Designing a minibinder against a YopX family protein

This site on a YopX family protein from Bacilli posed a mixed chemical problem. A helix and its neighbouring residues presented nonpolar side chains, while an adjacent strand offered backbone hydrogen-bonding groups among aromatic and acidic residues. A binder had to cover the oily surface without stranding polar groups away from water.

Target sequence: MKLVKEMATMIKFRAWDKATSSYRKVLEIEFYPDGELKKVKVAGLQRKGTIKPDNLVLEQFTGMTDMYGEEIYVGDIVHGYDQEPDRDDGYIGSSVTDVVNFKYGAFWIGDSWYKVMVMTPPIVEIIGNVHTNPELLEEDK

Starting binder, 66 residues: GEKELRFLLAIADTDGMRQQFERAFKVEYGPDQTDVELFEKWFVENMKLFMELQNIRIAPEGETSQ

All structures and changes in binding described here were predicted by computer, and none was measured in the laboratory.

In the starting model, the binder met the target with three helices, a short strand and a trailing loop. Each design was compared with the parent sequence, meaning the best one up to that point.

1. Variant F7T had a far higher predicted affinity than the starting sequence. In the binder's first helix, Phe7 had rested against Pro33 and Gly35 of a target loop, whereas threonine touched only Pro33. Elsewhere, binder Met17, Ala24 and Leu53 gained contacts with target Phe13, Met7 and Val4, respectively. This suggested that the bulky ring had kept the helices from settling onto the target. The design became the parent sequence.

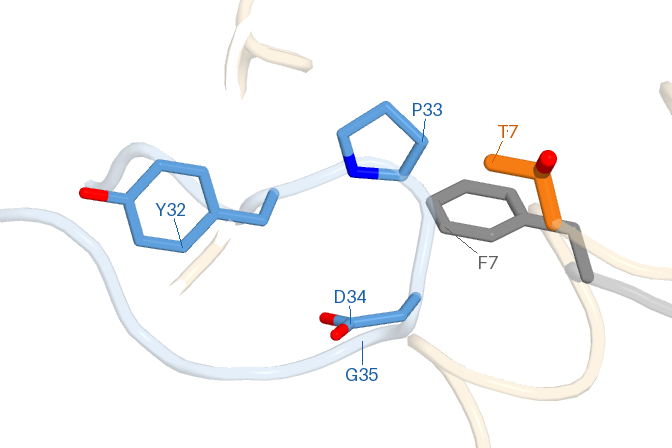
F7T beside target Tyr32, Pro33, Asp34 and Gly35, with the old side chain in gray, the new one in orange and target residues in blue. Throughout, dashed lines are the polar contacts of just the one model drawn; the description keeps to bonds found in a majority of the models.

2. Once A59L/S65A was in the sequence, predicted affinity was far lower. Both replacements lay in the binder's trailing loop. Leu59 kept the backbone hydrogen bond with target Phe31 but traded contact with Glu30 for Lys38. Ser65 had touched target Tyr32 and Glu36 and hydrogen-bonded to Asp34, whereas alanine made no lasting contact. Losing the hydroxyl may have freed the tail, although a poor fit of leucine could also have contributed. Neither replacement was kept.

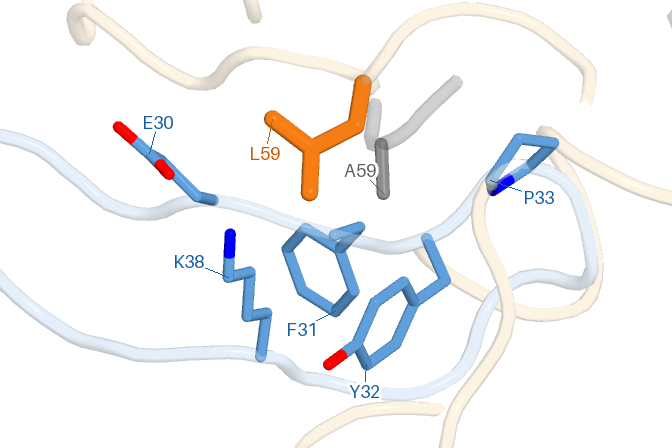
A59L with target Glu30, Phe31, Tyr32 and Lys38.

3. The prediction for A10V/T64I amounted to a neutral change. In the first helix, Ala10 had only grazed the target loop, and valine made firmer contact with its Gly35. Binder position 64, in the tail, stayed at the fringe of target Tyr32. Binder Thr7 gained a hydrogen bond to the backbone of target Pro33, while Ala24 and Ala59 of the binder lost some contact. The added nonpolar bulk brought no evident benefit, and the parent sequence stood.

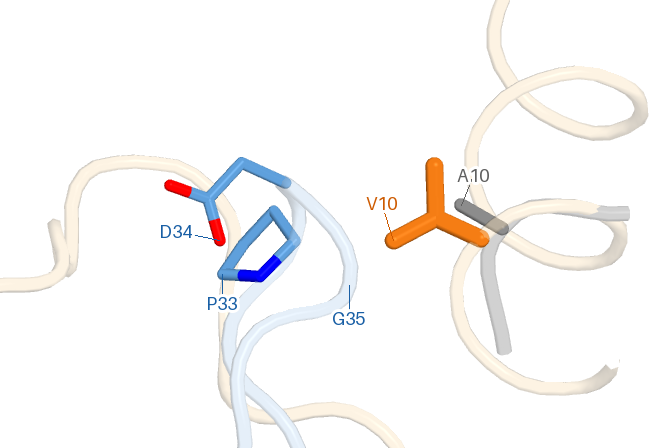
A10V beside target Pro33, Asp34 and Gly35.

4. Variant Q20F/F50V decreased the computed affinity relative to the parent sequence. In the second helix, Gln20 had touched target Ile11, while phenylalanine lay against Glu6 and Met7. In the third helix, Val50 reached the same target residues as Phe50 (Met7, Ala8 and Ile11) with a much smaller side chain. The binder shifted, and its Asp15 lost contacts with target Phe13 and Gln60. Extra bulk at one position or too little at the other could have unsettled the fit, and both replacements were dropped.

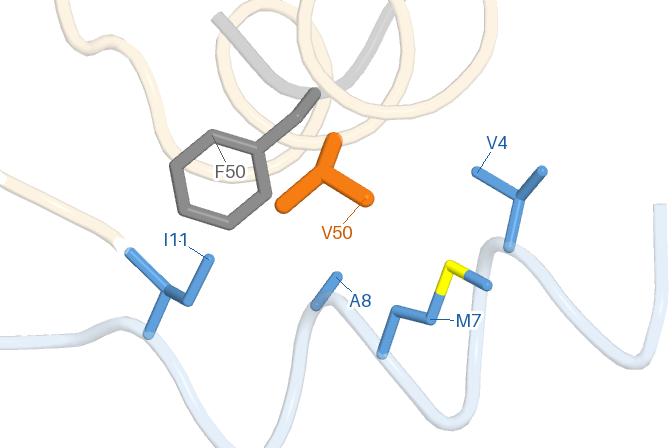
F50V among target Val4, Met7, Ala8 and Ile11.

5. With A10K/D15L in the first helix, the expected affinity was higher. Lys10 reached target Gly35 and formed a salt bridge with Glu36, which alanine could not do. Leu15 gave up the contacts of Asp15 with target Gln60 and lay against both Phe13 and Phe31. A positive charge now faced an acid, and a hydrocarbon replaced a carboxylate beside aromatic rings. Either could have explained the gain, and both passed into the new parent sequence.

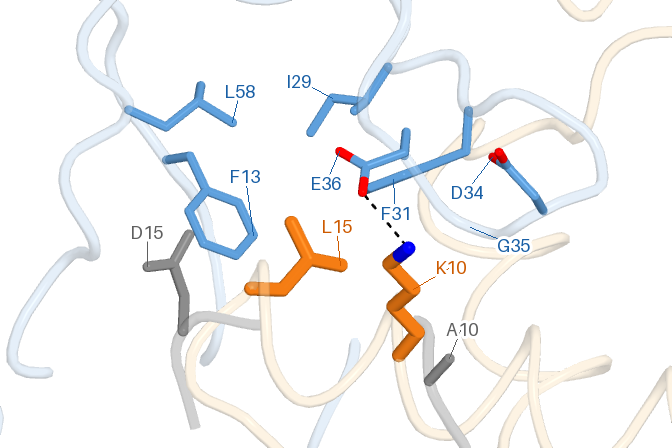
A10K/D15L with target Phe13, Phe31, Gly35 and Glu36.

6. In sum, E61V/E63F was predicted to be neutral. In the binder's tail, Glu61 had touched target Pro33, and Glu63 had touched Tyr32 and formed a salt bridge with Lys38. The nonpolar replacements kept only glancing contacts. The salt bridge therefore seemed to contribute little, as is common for ion pairs exposed to water. The parent sequence was retained.

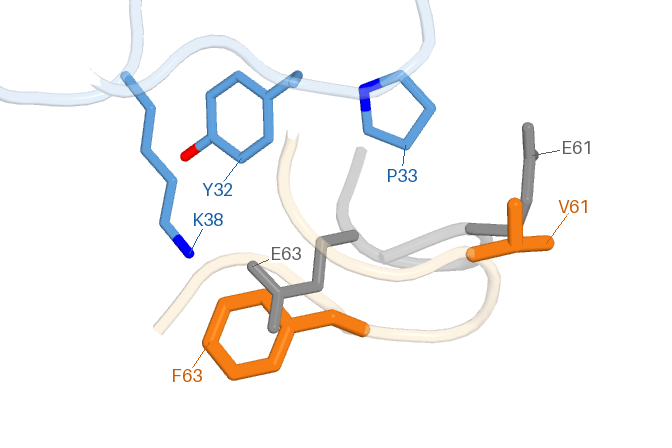
E61V/E63F near target Tyr32, Pro33 and Lys38.

7. Variant Q19M/A59G matched the parent sequence in predicted affinity and was not carried forward. Met19, in the second helix, touched target Gly105 just as glutamine had. Gly59 lost alanine's contact with target Glu30 but preserved the backbone hydrogen bond with Phe31. That bond required no side chain, which may have been why the methyl group was dispensable.

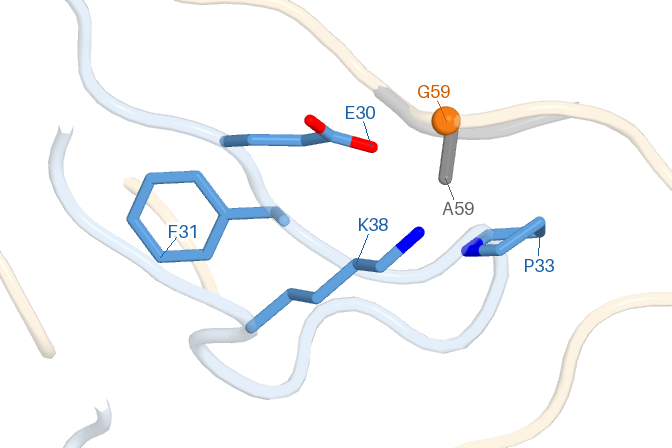
A59G with target Glu30, Phe31, Pro33 and Lys38.

8. Once T14K/G16Q was introduced, modelled affinity was essentially unchanged. In the first helix, Lys14 exchanged threonine's contact with target Phe31 for a salt bridge with Glu36. In the following loop, Gln16 touched target Phe102 and made a backbone hydrogen bond to Gln60, where glycine had scarcely reached either. Target Glu36 already had a partner in binder Lys10, so a second lysine may have added little. Neither replacement was adopted.

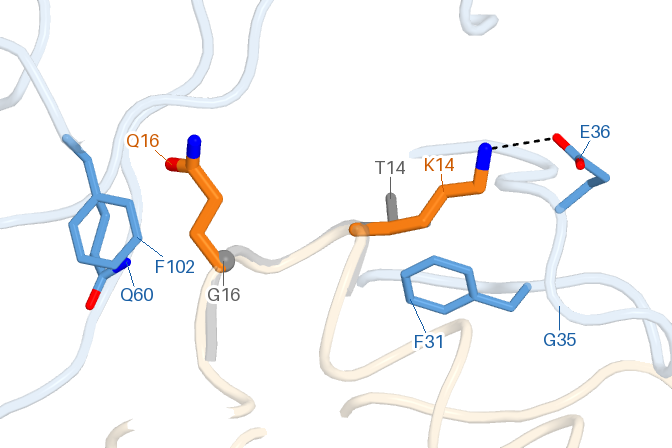
T14K/G16Q with target Phe31, Glu36, Gln60 and Phe102.

9. The computed result for Q20E/I58P was a large setback. Glu20 lost the hydrogen bond that Gln20 made to target Gln60 in this parent sequence. In the binder's strand, Pro58 lost isoleucine's contact with target Pro33, and binder Lys10 also parted from target Glu36. Proline restricts the backbone and lacks an amide hydrogen, so it may have distorted the strand, but the new charge at position 20 could also have been costly. The pair was discarded.

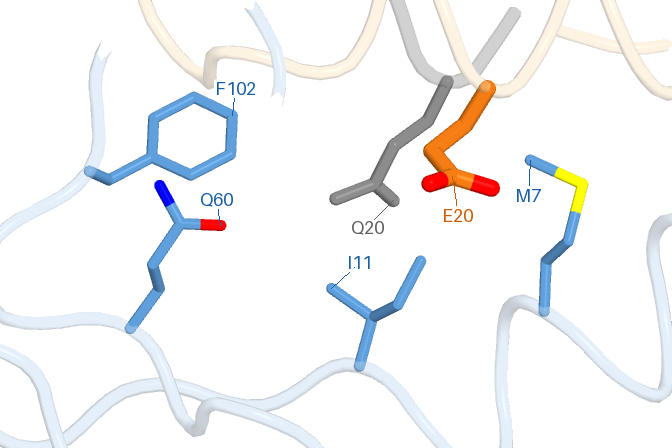
Q20E with target Met7, Ile11, Gln60 and Phe102.

10. Variant A59R left predicted affinity level with the parent sequence. Arg59 kept the backbone bond with target Phe31 and added salt bridges with Glu28 and Glu30. Meanwhile, binder Glu63 lost its hold on target Tyr32 and Lys38. The gains and losses may have cancelled, or the new ion pairs may have been worth little with binder Arg57 already beside those acids. Alanine stayed.

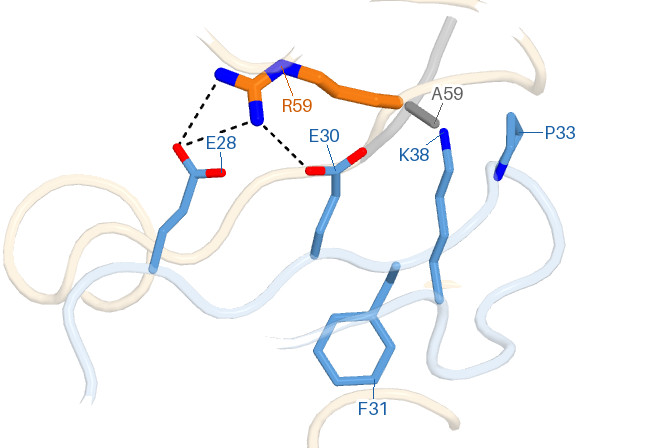
A59R with target Glu28, Glu30, Phe31 and Lys38.

11. With E61D in the tail, computed affinity was about the same. Aspartate preserved the charge but, being shorter, only brushed target Pro33, against which glutamate had rested. As in design 6, weakening this contact carried no apparent cost. The parent sequence did not change.

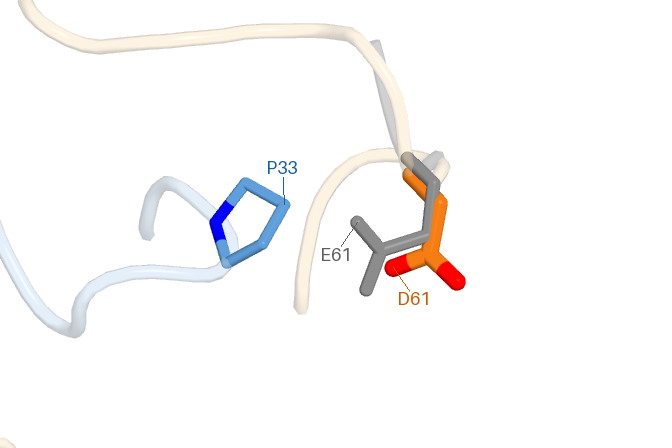
E61D near target Pro33.

12. For T7S, the prediction was a neutral change. Binder Thr7 hydrogen-bonded to the backbone of target Pro33, and serine did so too, adding a bond to the Gly35 backbone and contact with Asp34. Taken with design 1, this suggested that a small side chain suited the space beside the target loop, with threonine's methyl group making little difference. Threonine was retained.

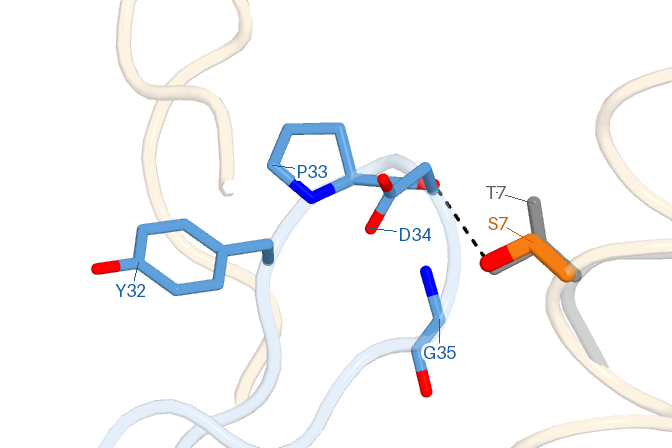
T7S beside target Tyr32, Pro33, Asp34 and Gly35.

13. Variant G16Q/V27E was on a par with the parent sequence in expected affinity. Binder Gln16 again reached target Phe102 without evident benefit. In the second helix, Glu27 touched target Leu3 as valine had, perhaps using its methylene groups while the charge stayed in water. Neither replacement was carried forward.

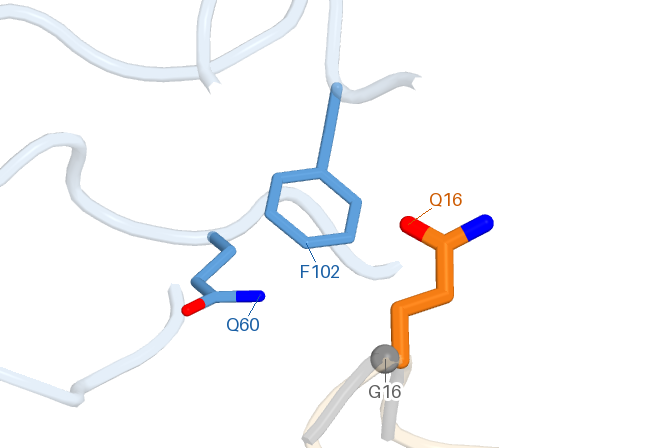
G16Q with target Gln60 and Phe102.

14. Once Q19V was in the second helix, predicted affinity hardly moved. Valine lay against target Gly105, as glutamine and methionine had. Polar, flexible and branched side chains had now all served, so this contact appeared undemanding. The parent sequence kept Gln19.

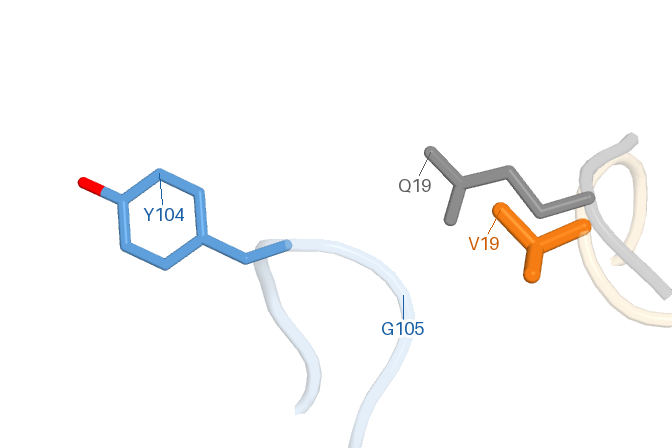
Q19V beside target Tyr104 and Gly105.

15. The modelled result for M17I/A24V was an improvement. Both positions, in the second helix, kept their partners: Ile17 touched target Ile11, and Val24 touched target Leu3. Nearby, binder Gly16 gained a backbone hydrogen bond to target Gln60, while binder Gln20 left Gln60 to lie against target Met7 and Ile11. The branched side chains may have fitted this nonpolar surface more snugly, though their separate contributions were unresolved. This design became the parent sequence.

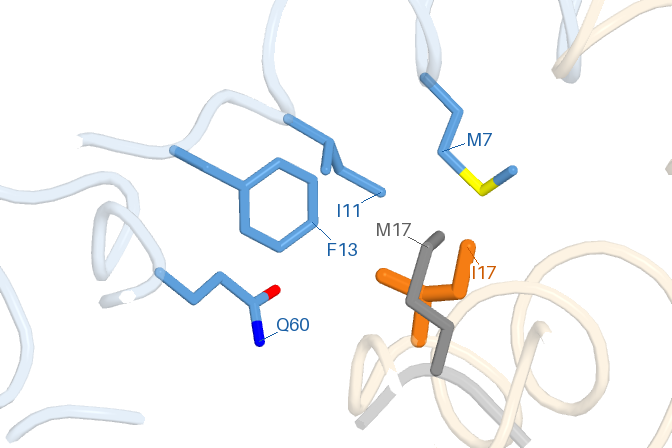
M17I among target Met7, Ile11, Phe13 and Gln60.

16. Variant Q54M roughly equalled the parent sequence in computed affinity. At the end of the third helix, Gln54 had hydrogen-bonded to the backbone of target Ala8 and Ile11. Methionine gave up those bonds for nonpolar contact with Ala8. Burying an amide costs its bonds to water, which may have made the exchange an even one. Glutamine remained.

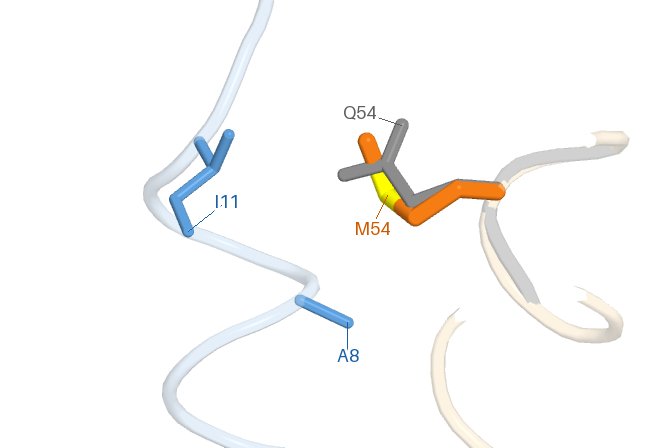
Q54M with target Ala8 and Ile11.

17. With I17W in the sequence, predicted affinity was lower. Tryptophan kept the contact with target Ile11, reached Phe13 and hydrogen-bonded to Gln60. However, binder Gly16 lost its own bond to target Gln60, and binder Gln20 lost contact with target Ile11. The large ring probably crowded its neighbours in a space better suited to isoleucine, which was kept.

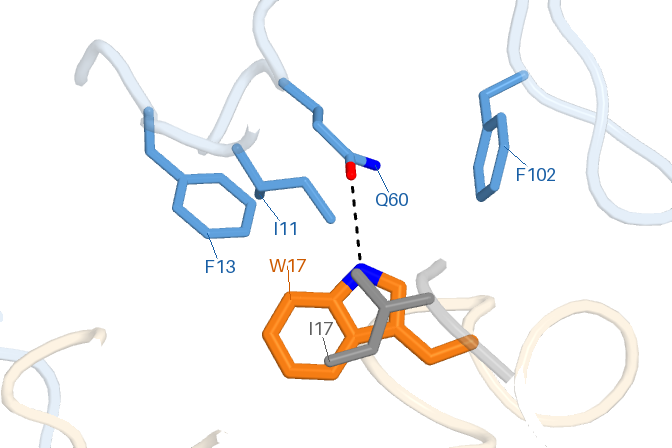
I17W among target Ile11, Phe13, Gln60 and Phe102.

18. In sum, P60D was computed to be neutral. In the trailing loop, both proline and aspartate made only marginal contact with target Pro33. So far from the core of the interface, neither the ring nor the charge seemed to matter, and the parent sequence stood.

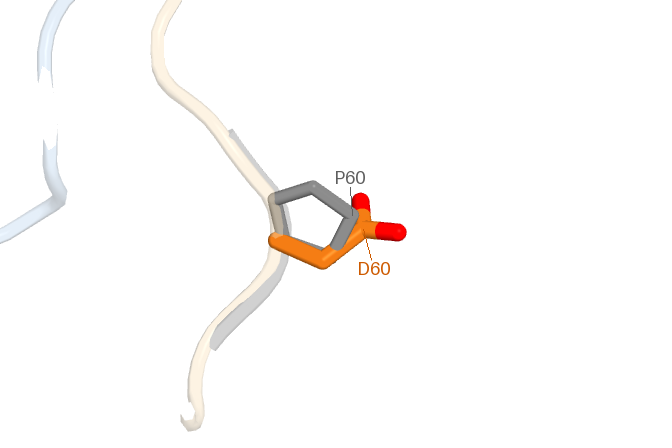
P60D, with no target residue near enough to be drawn.

The best sequence overall was design 15, which carried F7T/A10K/D15L/M17I/A24V. Its predicted affinity was far above that of the start, and its interface was modelled with confidence.

Final binder sequence: GEKELRTLLKIADTLGIRQQFERVFKVEYGPDQTDVELFEKWFVENMKLFMELQNIRIAPEGETSQ

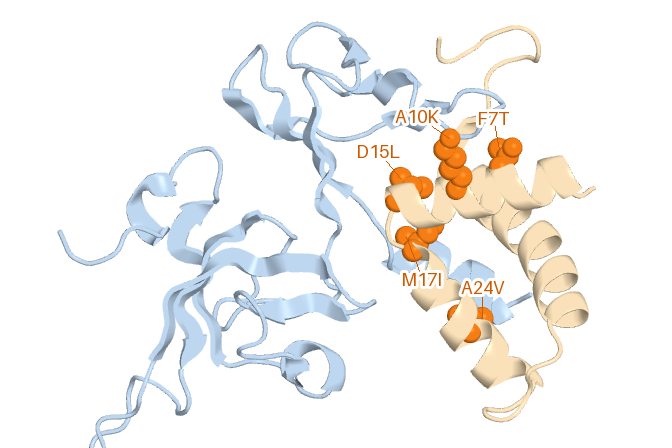
The final complex, with the target in pale blue, the binder in pale orange and side chains that differ from the start as orange spheres.

Across the nonpolar surface, the predictions favored aliphatic side chains of moderate size: binder Leu15 against target Phe13 and Phe31, Ile17 against target Ile11, and Val24 against target Leu3. Beside the target loop from Pro33 to Glu36, they favored a small threonine or serine at binder position 7 and a lysine at position 10 within reach of Glu36. Only the gain at position 7 was isolated, since the others came in pairs.

The favored model also placed binder Phe50 over target Met7, Ala8 and Ile11, and paired the backbone of binder Asn55, Arg57 and Ala59 with target Ile29 and Phe31. Binder Arg57 met target Glu28 and Glu30, and binder Ser65 hydrogen-bonded to target Asp34. Binder positions 19, 60, 61 and 63 tolerated the replacements tried, and extra salt bridges from positions 14 and 59 brought no predicted gain.

The predictions disfavored large aromatic rings at binder positions 7 and 17. With less certainty about which member of each pair was responsible, they also argued against proline in the strand with an acid at position 20, shrinking Phe50 while enlarging Gln20, and removing the Ser65 hydroxyl while placing leucine at position 59.